# Nanobody mutations against the YdaS antitoxin

The target was the YdaS antitoxin of the YdaST toxin-antitoxin system from Hyphomicrobiales.

Target sequence: MLRMTRAELHELVWSKPMTEIARLYGVRDQHVAQACDAHEIARPRPGHWQKVEHGKSVETAALDNKNHSPEAIIIIEPAVGRPGRLQWGDEDDAAKRRAA

Starting nanobody, numbered sequentially: EVQLVESGGGLVQAGESLRLSCAASGSIFNIPEWGWYRQPPGKQREGVAAINILGRTKYAESVKGRFAISKANAKNTVYLQMNSLRPEDTAVYYCKVSGPFSSYWGQGTQVTVSS

Modelled complex:
Amino acid sequence: MLRMTRAELHELVWSKPMTEIARLYGVRDQHVAQACDAHEIARPRPGHWQKVEHGKSVETAALDNKNHSPEAIIIIEPAVGRPGRLQWGDEDDAAKRRAA
Amino acid sequence: EVQLVESGGGLVQAGESLRLSCAASGSIFNIPEWGWYRQPPGKQREGVAAINILGRTKYAESVKGRFAISKANAKNTVYLQMNSLRPEDTAVYYCKVSGPFSSYWGQGTQVTVSS
């Protein structure tokens, strides 16, 4: 169960692609998007991350707090059968040495 | 911005135990992964243990069965229980947080295991 404030979710979805969030936290990108929509959190439009990758100018949509507090708690369920990623690079290096 | 404070290091004899703590503070966010790394004298830093937000763990082969990583979610703190310590476990131990935007490292805590 991923638990964060509305402000934190807003910052997260504008920091990296939905698919990367899903992979990092072991959640479905569909459920992250649904949580954003349900809490009036604007999401990057299609093509946004391609613009970022190519160094183009992009805009981040502001968090509209008229109907929802930035401190409101948002809960996103884990993806079934998809554990979160471990990004422990040194352990990967040890595995590479064994395989060589 | 996240700040990490390690504690619990020290000098012990082989076969004894230590428990390291790493408290995270600052702009705390749902942290996807905590890790413990160590740098033995004159050697490269190496991974020791990691735990992710879902509670999955991984360990270096050299510490499996002796070390245990755990976390207290309410305190944003991770622990490393180090049992059956050996002289080769002597190192500076670092806490690492792999946050959603960047990674953060602690200052390190010295663990010295004498024979």

All structures and binding effects here were computed, so they are plausible estimates rather than measurements.

## Methionine in place of Asn30, valine in place of Arg56

These mutations lay in the binder's CDR1 and CDR2 loops. The starting design, the first baseline, could not be placed reliably on the target, so its contacts were unknown. With both mutations, predicted binding came out about equal to the baseline. Placement stayed uncertain, and neither was kept.

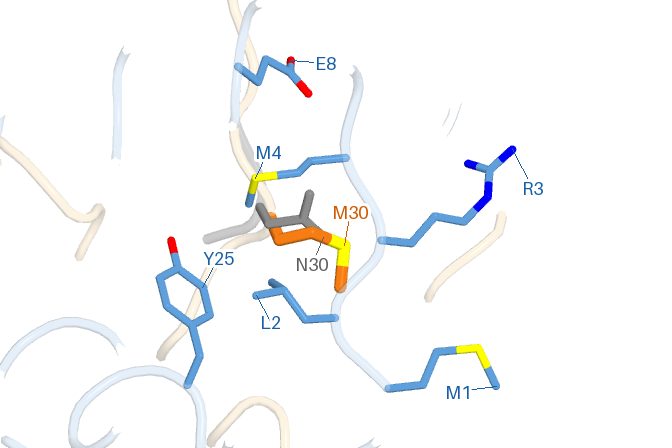
Methionine (orange, new) in place of Asn30 (gray, old), with target Leu2, Arg3 and Tyr25 (blue). These views use one predicted model apiece and draw its polar contacts as dashes; the description keeps to bonds found in a majority of the models.

## Isoleucine in place of Pro100

Binder Pro100, in CDR3, had no established partners. Predicted engagement of the target by the isoleucine candidate waned. No dependable structure explained why, and proline stayed.

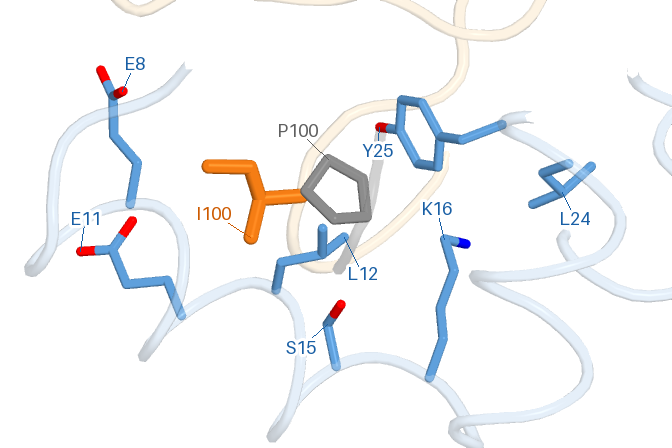
Isoleucine in place of Pro100, with target Leu12, Lys16 and Tyr25.

## Phenylalanine in place of both Glu33 and Asn52

Aromatic rings replaced polar CDR1 and CDR2 residues whose contacts were unknown. When they were introduced, the prediction showed looser binding. The geometry was too uncertain to suggest a cause, and both were dropped.

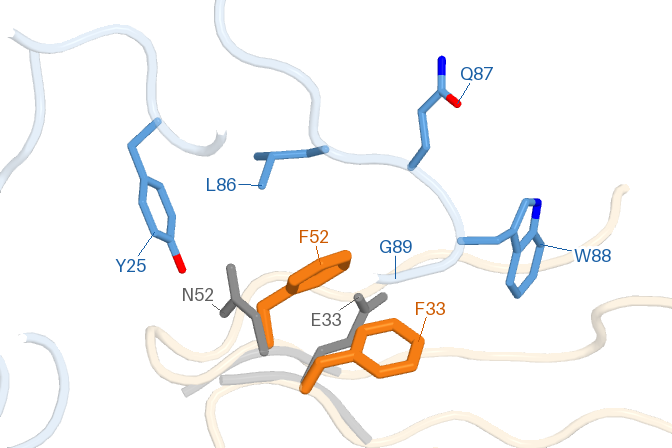
Phenylalanine in place of Glu33 and Asn52, overlaid near target Leu86, Gln87 and Trp88.

## Tryptophan in place of Tyr59

Binder Tyr59, in CDR2, also lacked known partners. With tryptophan included, the candidate was predicted to outbind the baseline, and replaced it. The complex now had a credible arrangement, although Trp59 only grazed target Trp88, too little to explain the gain.

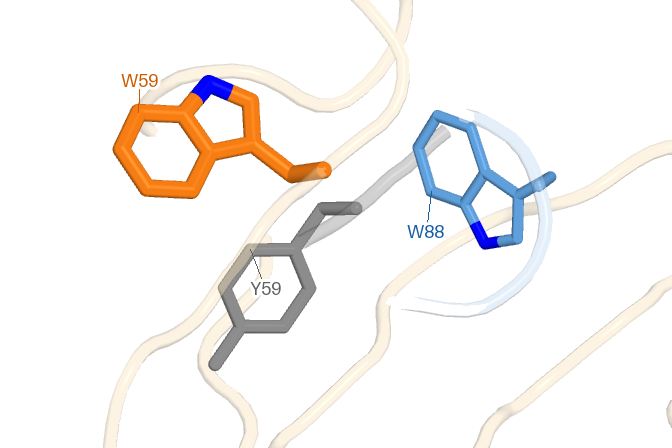
Tryptophan in place of Tyr59, with target Trp88.

## Phenylalanine in place of Pro100, leucine in place of Phe101

In CDR3, the Pro100 backbone hydrogen-bonded to target Lys16, while Phe101 rested against target Glu11, Leu12 and Ser15. The pair was tried; modelled binding dropped steeply, and the baseline stood. The binder lost its defined position, perhaps because the reshaped loop no longer fitted this target helix.

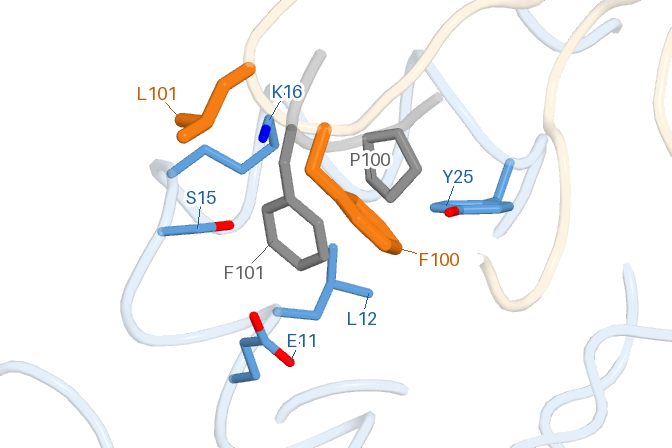
Phenylalanine in place of Pro100 and leucine in place of Phe101, overlaid near target Glu11, Leu12 and Lys16.

## Aspartate in place of Leu54, phenylalanine in place of Pro100

Leu54, in CDR2, lay against target Pro78, and binder Pro100 bonded to target Lys16. With these mutations, predicted binding came out far weaker, and neither was kept. No reliable complex emerged to distinguish the effect of added charge from that of added bulk.

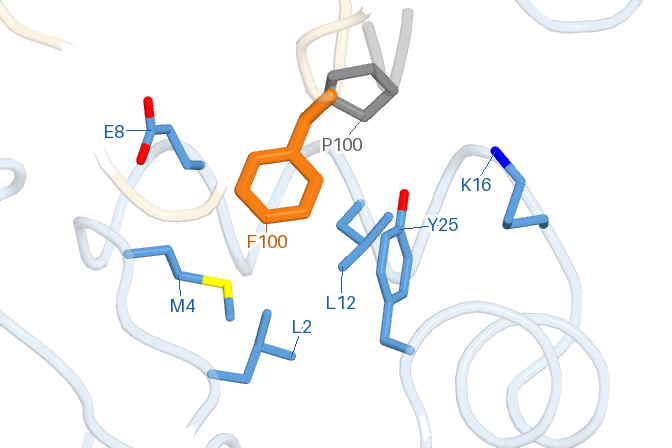
Phenylalanine in place of Pro100, with target Met4, Leu12 and Tyr25.

## Proline in place of Ser98, aspartate in place of Pro100

In CDR3, Ser98 hydrogen-bonded to target Gln87 and, through its backbone, Arg85; Pro100 bonded to target Lys16. Computed engagement by this candidate waned sharply, and it was discarded. Its contacts could not be assigned, but relocating a rigid proline and adding charge may have disrupted the loop.

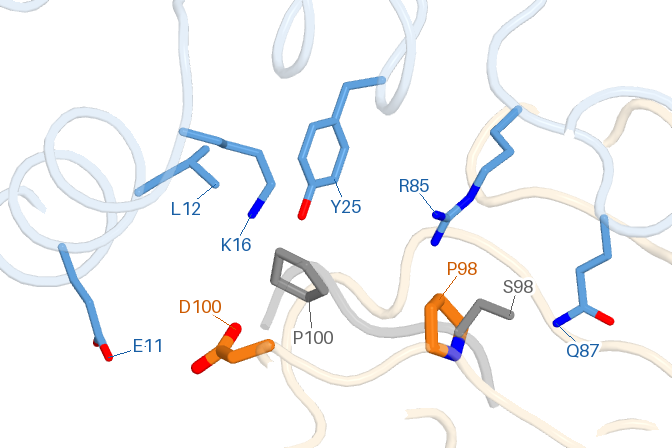
Proline in place of Ser98 and aspartate in place of Pro100, overlaid near target Lys16, Arg85 and Gln87.

## Threonine in place of Ile28, serine in place of Asn30

In CDR1, Ile28 brushed target Glu8. Binder Asn30 lay against target Leu2 and Tyr25, hydrogen-bonding to Tyr25 and the Arg3 backbone. Introducing both mutations gave tighter predicted binding and a new baseline.

Thr28 hydrogen-bonded to target Glu8. Ser30 kept the bond to target Tyr25, nestled against Arg3 and bonded to the Met1 and Arg3 backbones. Small hydroxyl side chains probably suited this polar edge, though neither mutation was tested alone. Elsewhere, binder Leu54, Pro100 and Phe101 gained packing with target Pro83, Leu12 and Glu8, respectively. Binder Glu33 lost its salt bridge to target Arg85, and Phe101 its packing against target Ser15.

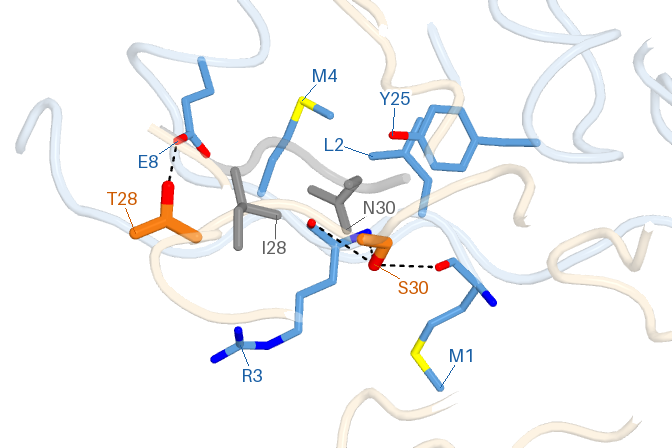
Threonine in place of Ile28 and serine in place of Asn30, with target Met1, Arg3 and Glu8.

## Threonine in place of Phe29, phenylalanine in place of Pro100

Phe29, in CDR1, leaned on target Met4 and Glu8. Binder Pro100 sat against target Met4, Leu12 and Tyr25, still bonded to Lys16. With both mutations included, the candidate was expected to fall far short of the baseline and was dropped. Its placement was unresolved; either mutation could have spoiled the packing around target Met4.

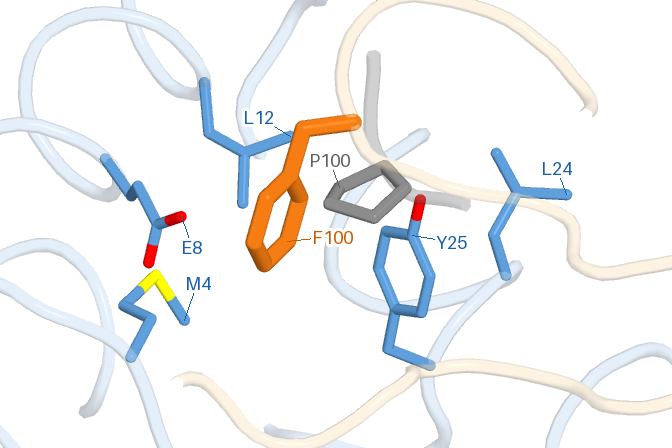
Phenylalanine in place of Pro100, with target Met4, Glu8 and Leu12.

## Glycine in place of Phe101

The binder's Phe101 ring covered target Glu8, Glu11 and Leu12. Glycine was tried; modelled binding fell steeply, so phenylalanine stayed. Gly101 merely skimmed target Glu11 and Ser15. The binder shifted, gaining some contacts but losing hydrogen bonds to target Tyr25 and Gln87. The ring had probably anchored CDR3 on the helix.

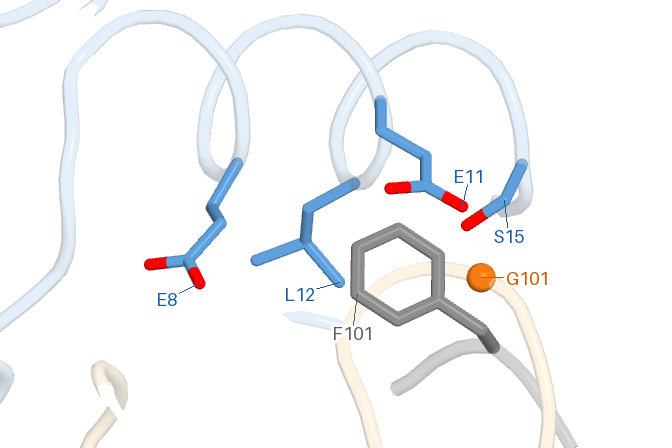
Glycine in place of Phe101, with target Glu8, Glu11, Leu12 and Ser15.

## Glycine in place of Glu33, valine in place of Pro100

Binder Glu33 touched target Leu86 and Gln87, bonding to the latter's backbone, while Pro100 occupied the target's Met4, Leu12 and Tyr25 patch. With this pair, predicted binding came out far weaker, and the baseline stood.

Gly33 scarcely reached target Gln87, and Val100 retained target Leu12 and Lys16 but not Met4 or Tyr25. The binder moved, and Ser30 lost bonds to the target backbone, suggesting that the disturbance spread.

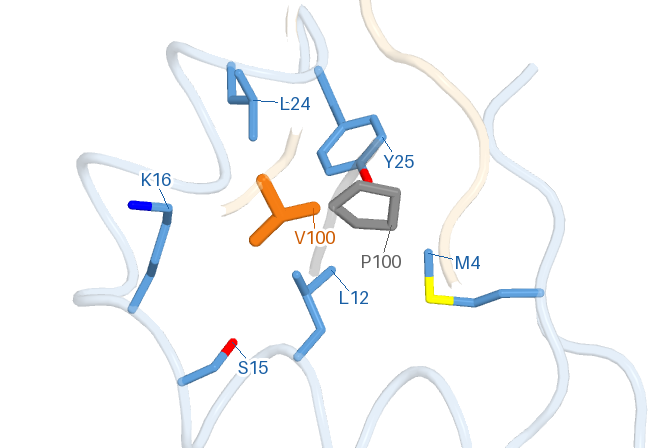
Valine in place of Pro100, with target Met4, Leu12, Lys16 and Tyr25.

## Glutamate in place of Arg56, isoleucine in place of Lys58

In CDR2, Arg56 rested on target Pro83. Binder Lys58 lay along target Leu86, Trp88 and Ala94, hydrogen-bonding to the Gly89 and Asp90 backbones. Predicted engagement by this candidate waned, and it was set aside. Glu56 made only glancing contact. Ile58 packed against target Leu86, Gln87 and Trp88 but lacked lysine's hydrogen-bonding amine, a plausible contributor to the loss.

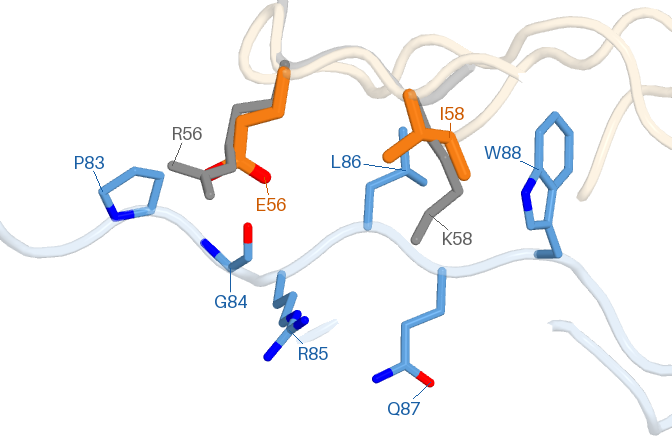
Glutamate in place of Arg56 and isoleucine in place of Lys58, overlaid near target Pro83, Leu86 and Trp88.

## Phenylalanine in place of Pro100

This candidate changed only the binder proline seated against target Met4, Leu12 and Tyr25. Introducing phenylalanine gave far looser predicted binding, so it was rejected. No trustworthy arrangement remained. The mutation was thus damaging by itself, probably because the site favored proline's compact shape and constrained backbone.

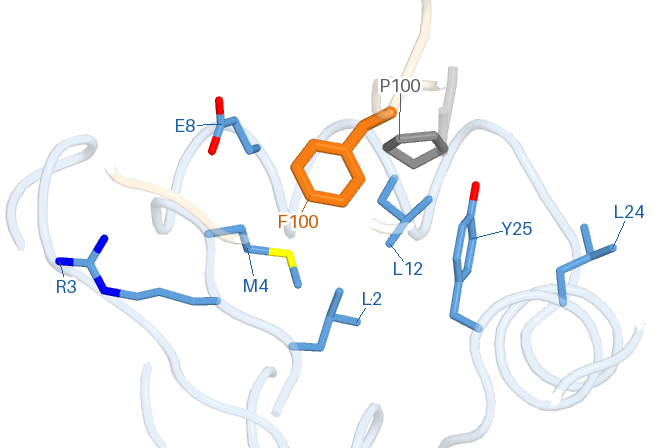
Phenylalanine in place of Pro100, with target Met4, Leu12, Leu24 and Tyr25.

## Isoleucine in place of Lys58, tyrosine in place of Trp59

Binder Lys58 bonded to the target's Gly89 and Asp90 backbones, and Trp59 lightly touched target Trp88 and Ala94. With both mutations included, the candidate was predicted to underperform the baseline and was dropped. Ile58 again packed without those bonds, while Tyr59 grazed target Trp88. Both the missing bonds and the reversal of the earlier tryptophan gain may have mattered.

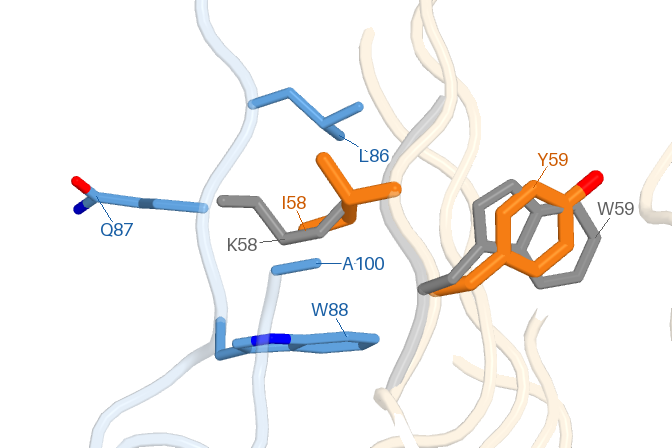
Isoleucine in place of Lys58 and tyrosine in place of Trp59, overlaid near target Leu86, Gln87 and Trp88.

## Threonine in place of Ser98, leucine in place of Phe101

Binder Ser98 now only brushed target Gln87, while Phe101 covered target Glu8, Glu11 and Leu12. The pair was tried; computed binding dropped, and neither was kept. Thr98 had no stable partner, and Leu101 retained target Glu11 and Leu12 but missed Glu8. Leucine may have been too small to span the helix face.

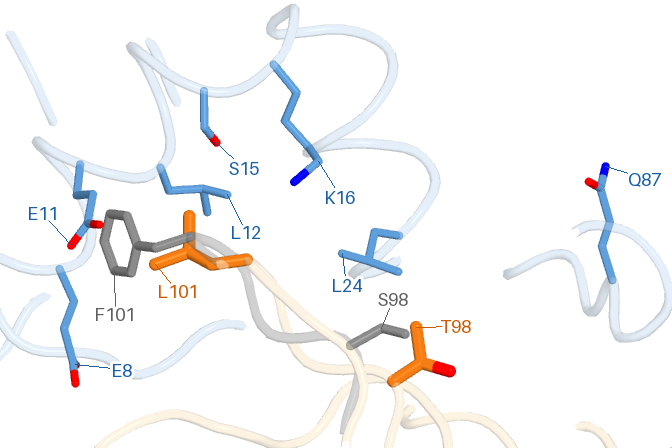
Threonine in place of Ser98 and leucine in place of Phe101, with target Glu8, Leu12 and Gln87.

## Glutamine in place of Glu33, threonine in place of Ser98

Binder Glu33 contacted target Leu86 and bonded to the backbone of Gln87, a residue that binder Ser98 just reached. With both mutations, predicted binding came out stronger, making this the baseline. Gln33 only skimmed target Gly89, and Thr98 had no lasting contact, so the contacts did not explain the gain. Removing a charge that had lost its salt bridge possibly helped.

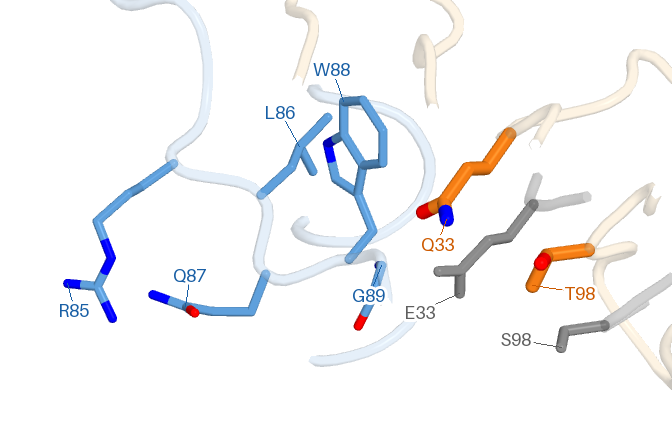
Glutamine in place of Glu33 and threonine in place of Ser98, with target Arg85, Gln87 and Gly89.

## Proline in place of Gln33

Binder Gln33 made only faint contact with target Gly89. Modelled engagement by the proline candidate waned sharply, and glutamine stayed. The binder could no longer be positioned reliably, perhaps because proline, which restricts the backbone and lacks an amide hydrogen, distorted CDR1.

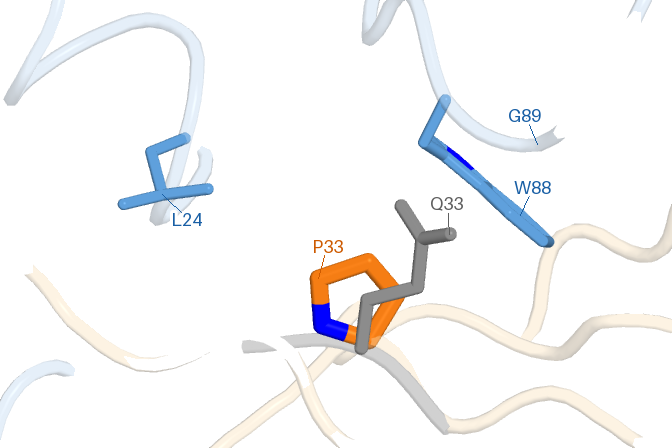
Proline in place of Gln33, overlaid near target Leu24, Trp88 and Gly89.

## Phenylalanine in place of Pro100, leucine in place of Phe101, revisited

Binder Pro100 now met target Leu12, Lys16 and Tyr25, and Phe101 still covered target Glu8, Glu11 and Leu12. Introducing the pair gave far looser predicted binding, and it was discarded. The complex was again ill-defined, as with Phe100 alone, making that residue the likelier cause.

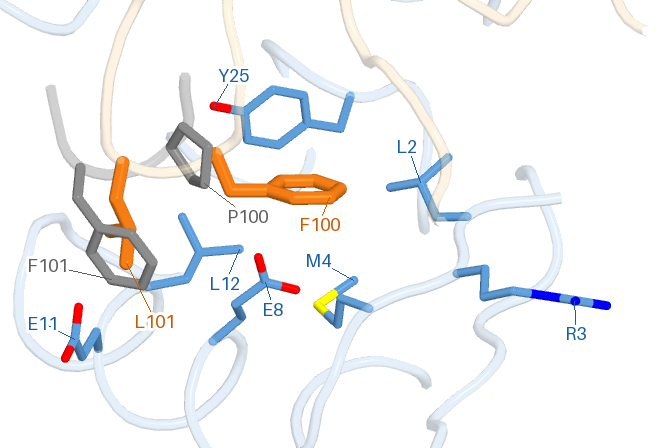
Phenylalanine in place of Pro100 and leucine in place of Phe101, with target Glu8, Leu12 and Tyr25.

## Aspartate in place of Leu54, leucine in place of Phe101

Binder Leu54 rested on target Pro78, and Phe101 on target Glu8, Glu11 and Leu12. With both mutations included, the candidate was expected to trail far behind the baseline and was not kept. Asp54 traded target Pro78 for Pro83 and a bond to the Gly84 backbone, while Leu101 again missed target Glu8. The new hydrogen bond apparently could not offset the lost packing.

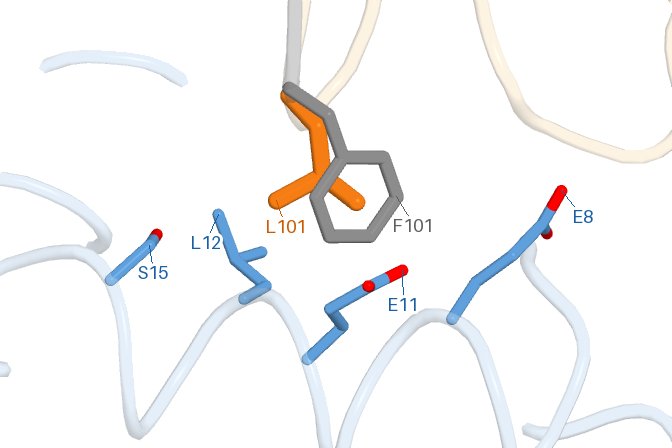
Leucine in place of Phe101, with target Glu8, Glu11 and Leu12.

## The resulting design

The best design carried Thr28, Ser30, Gln33, Trp59 and Thr98. It was predicted to bind far better than the start, with moderate confidence in its interface.

Final sequence: EVQLVESGGGLVQAGESLRLSCAASGSTFSIPQWGWYRQPPGKQREGVAAINILGRTKWAESVKGRFAISKANAKNTVYLQMNSLRPEDTAVYYCKVTGPFSSYWGQGTQVTVSS

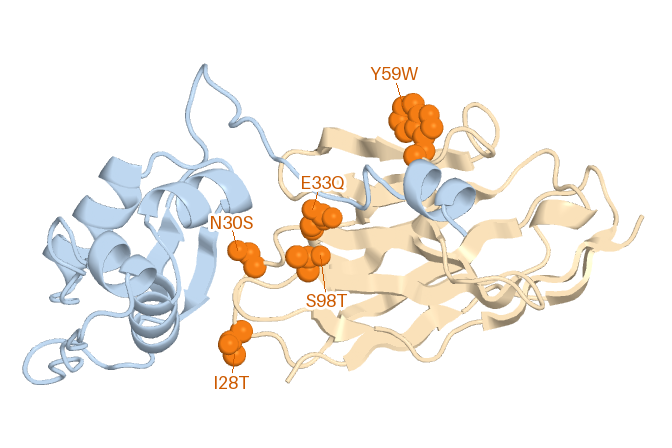
The final complex, with the target pale blue, the binder pale orange and the mutated side chains as orange spheres.

## What the predictions favored

In CDR3, the predictions favored compact Pro100 against target Leu12 and Tyr25, and aromatic Phe101 across target Glu8, Glu11 and Leu12. In CDR1, they favored small hydroxyl residues together at 28 and 30, bonding to target Glu8 and the N-terminal backbone, with Phe29 packed against target Met4.

In CDR2, nonpolar Leu54 appeared to suit target Pro78, and a hydrogen-bond donor at 58 the target's loop backbone, though neither position was changed alone. Tryptophan at 59 and the Gln33 and Thr98 pair helped without an evident contact explanation. Binder Pro32 and Ile53 also packed against target Tyr25, and binder Ala50 and Asn52 against target Trp88 and Leu86, respectively, but their individual importance went untested.

The predictions argued most clearly against replacing Pro100, shrinking Phe101 or putting proline at binder position 33.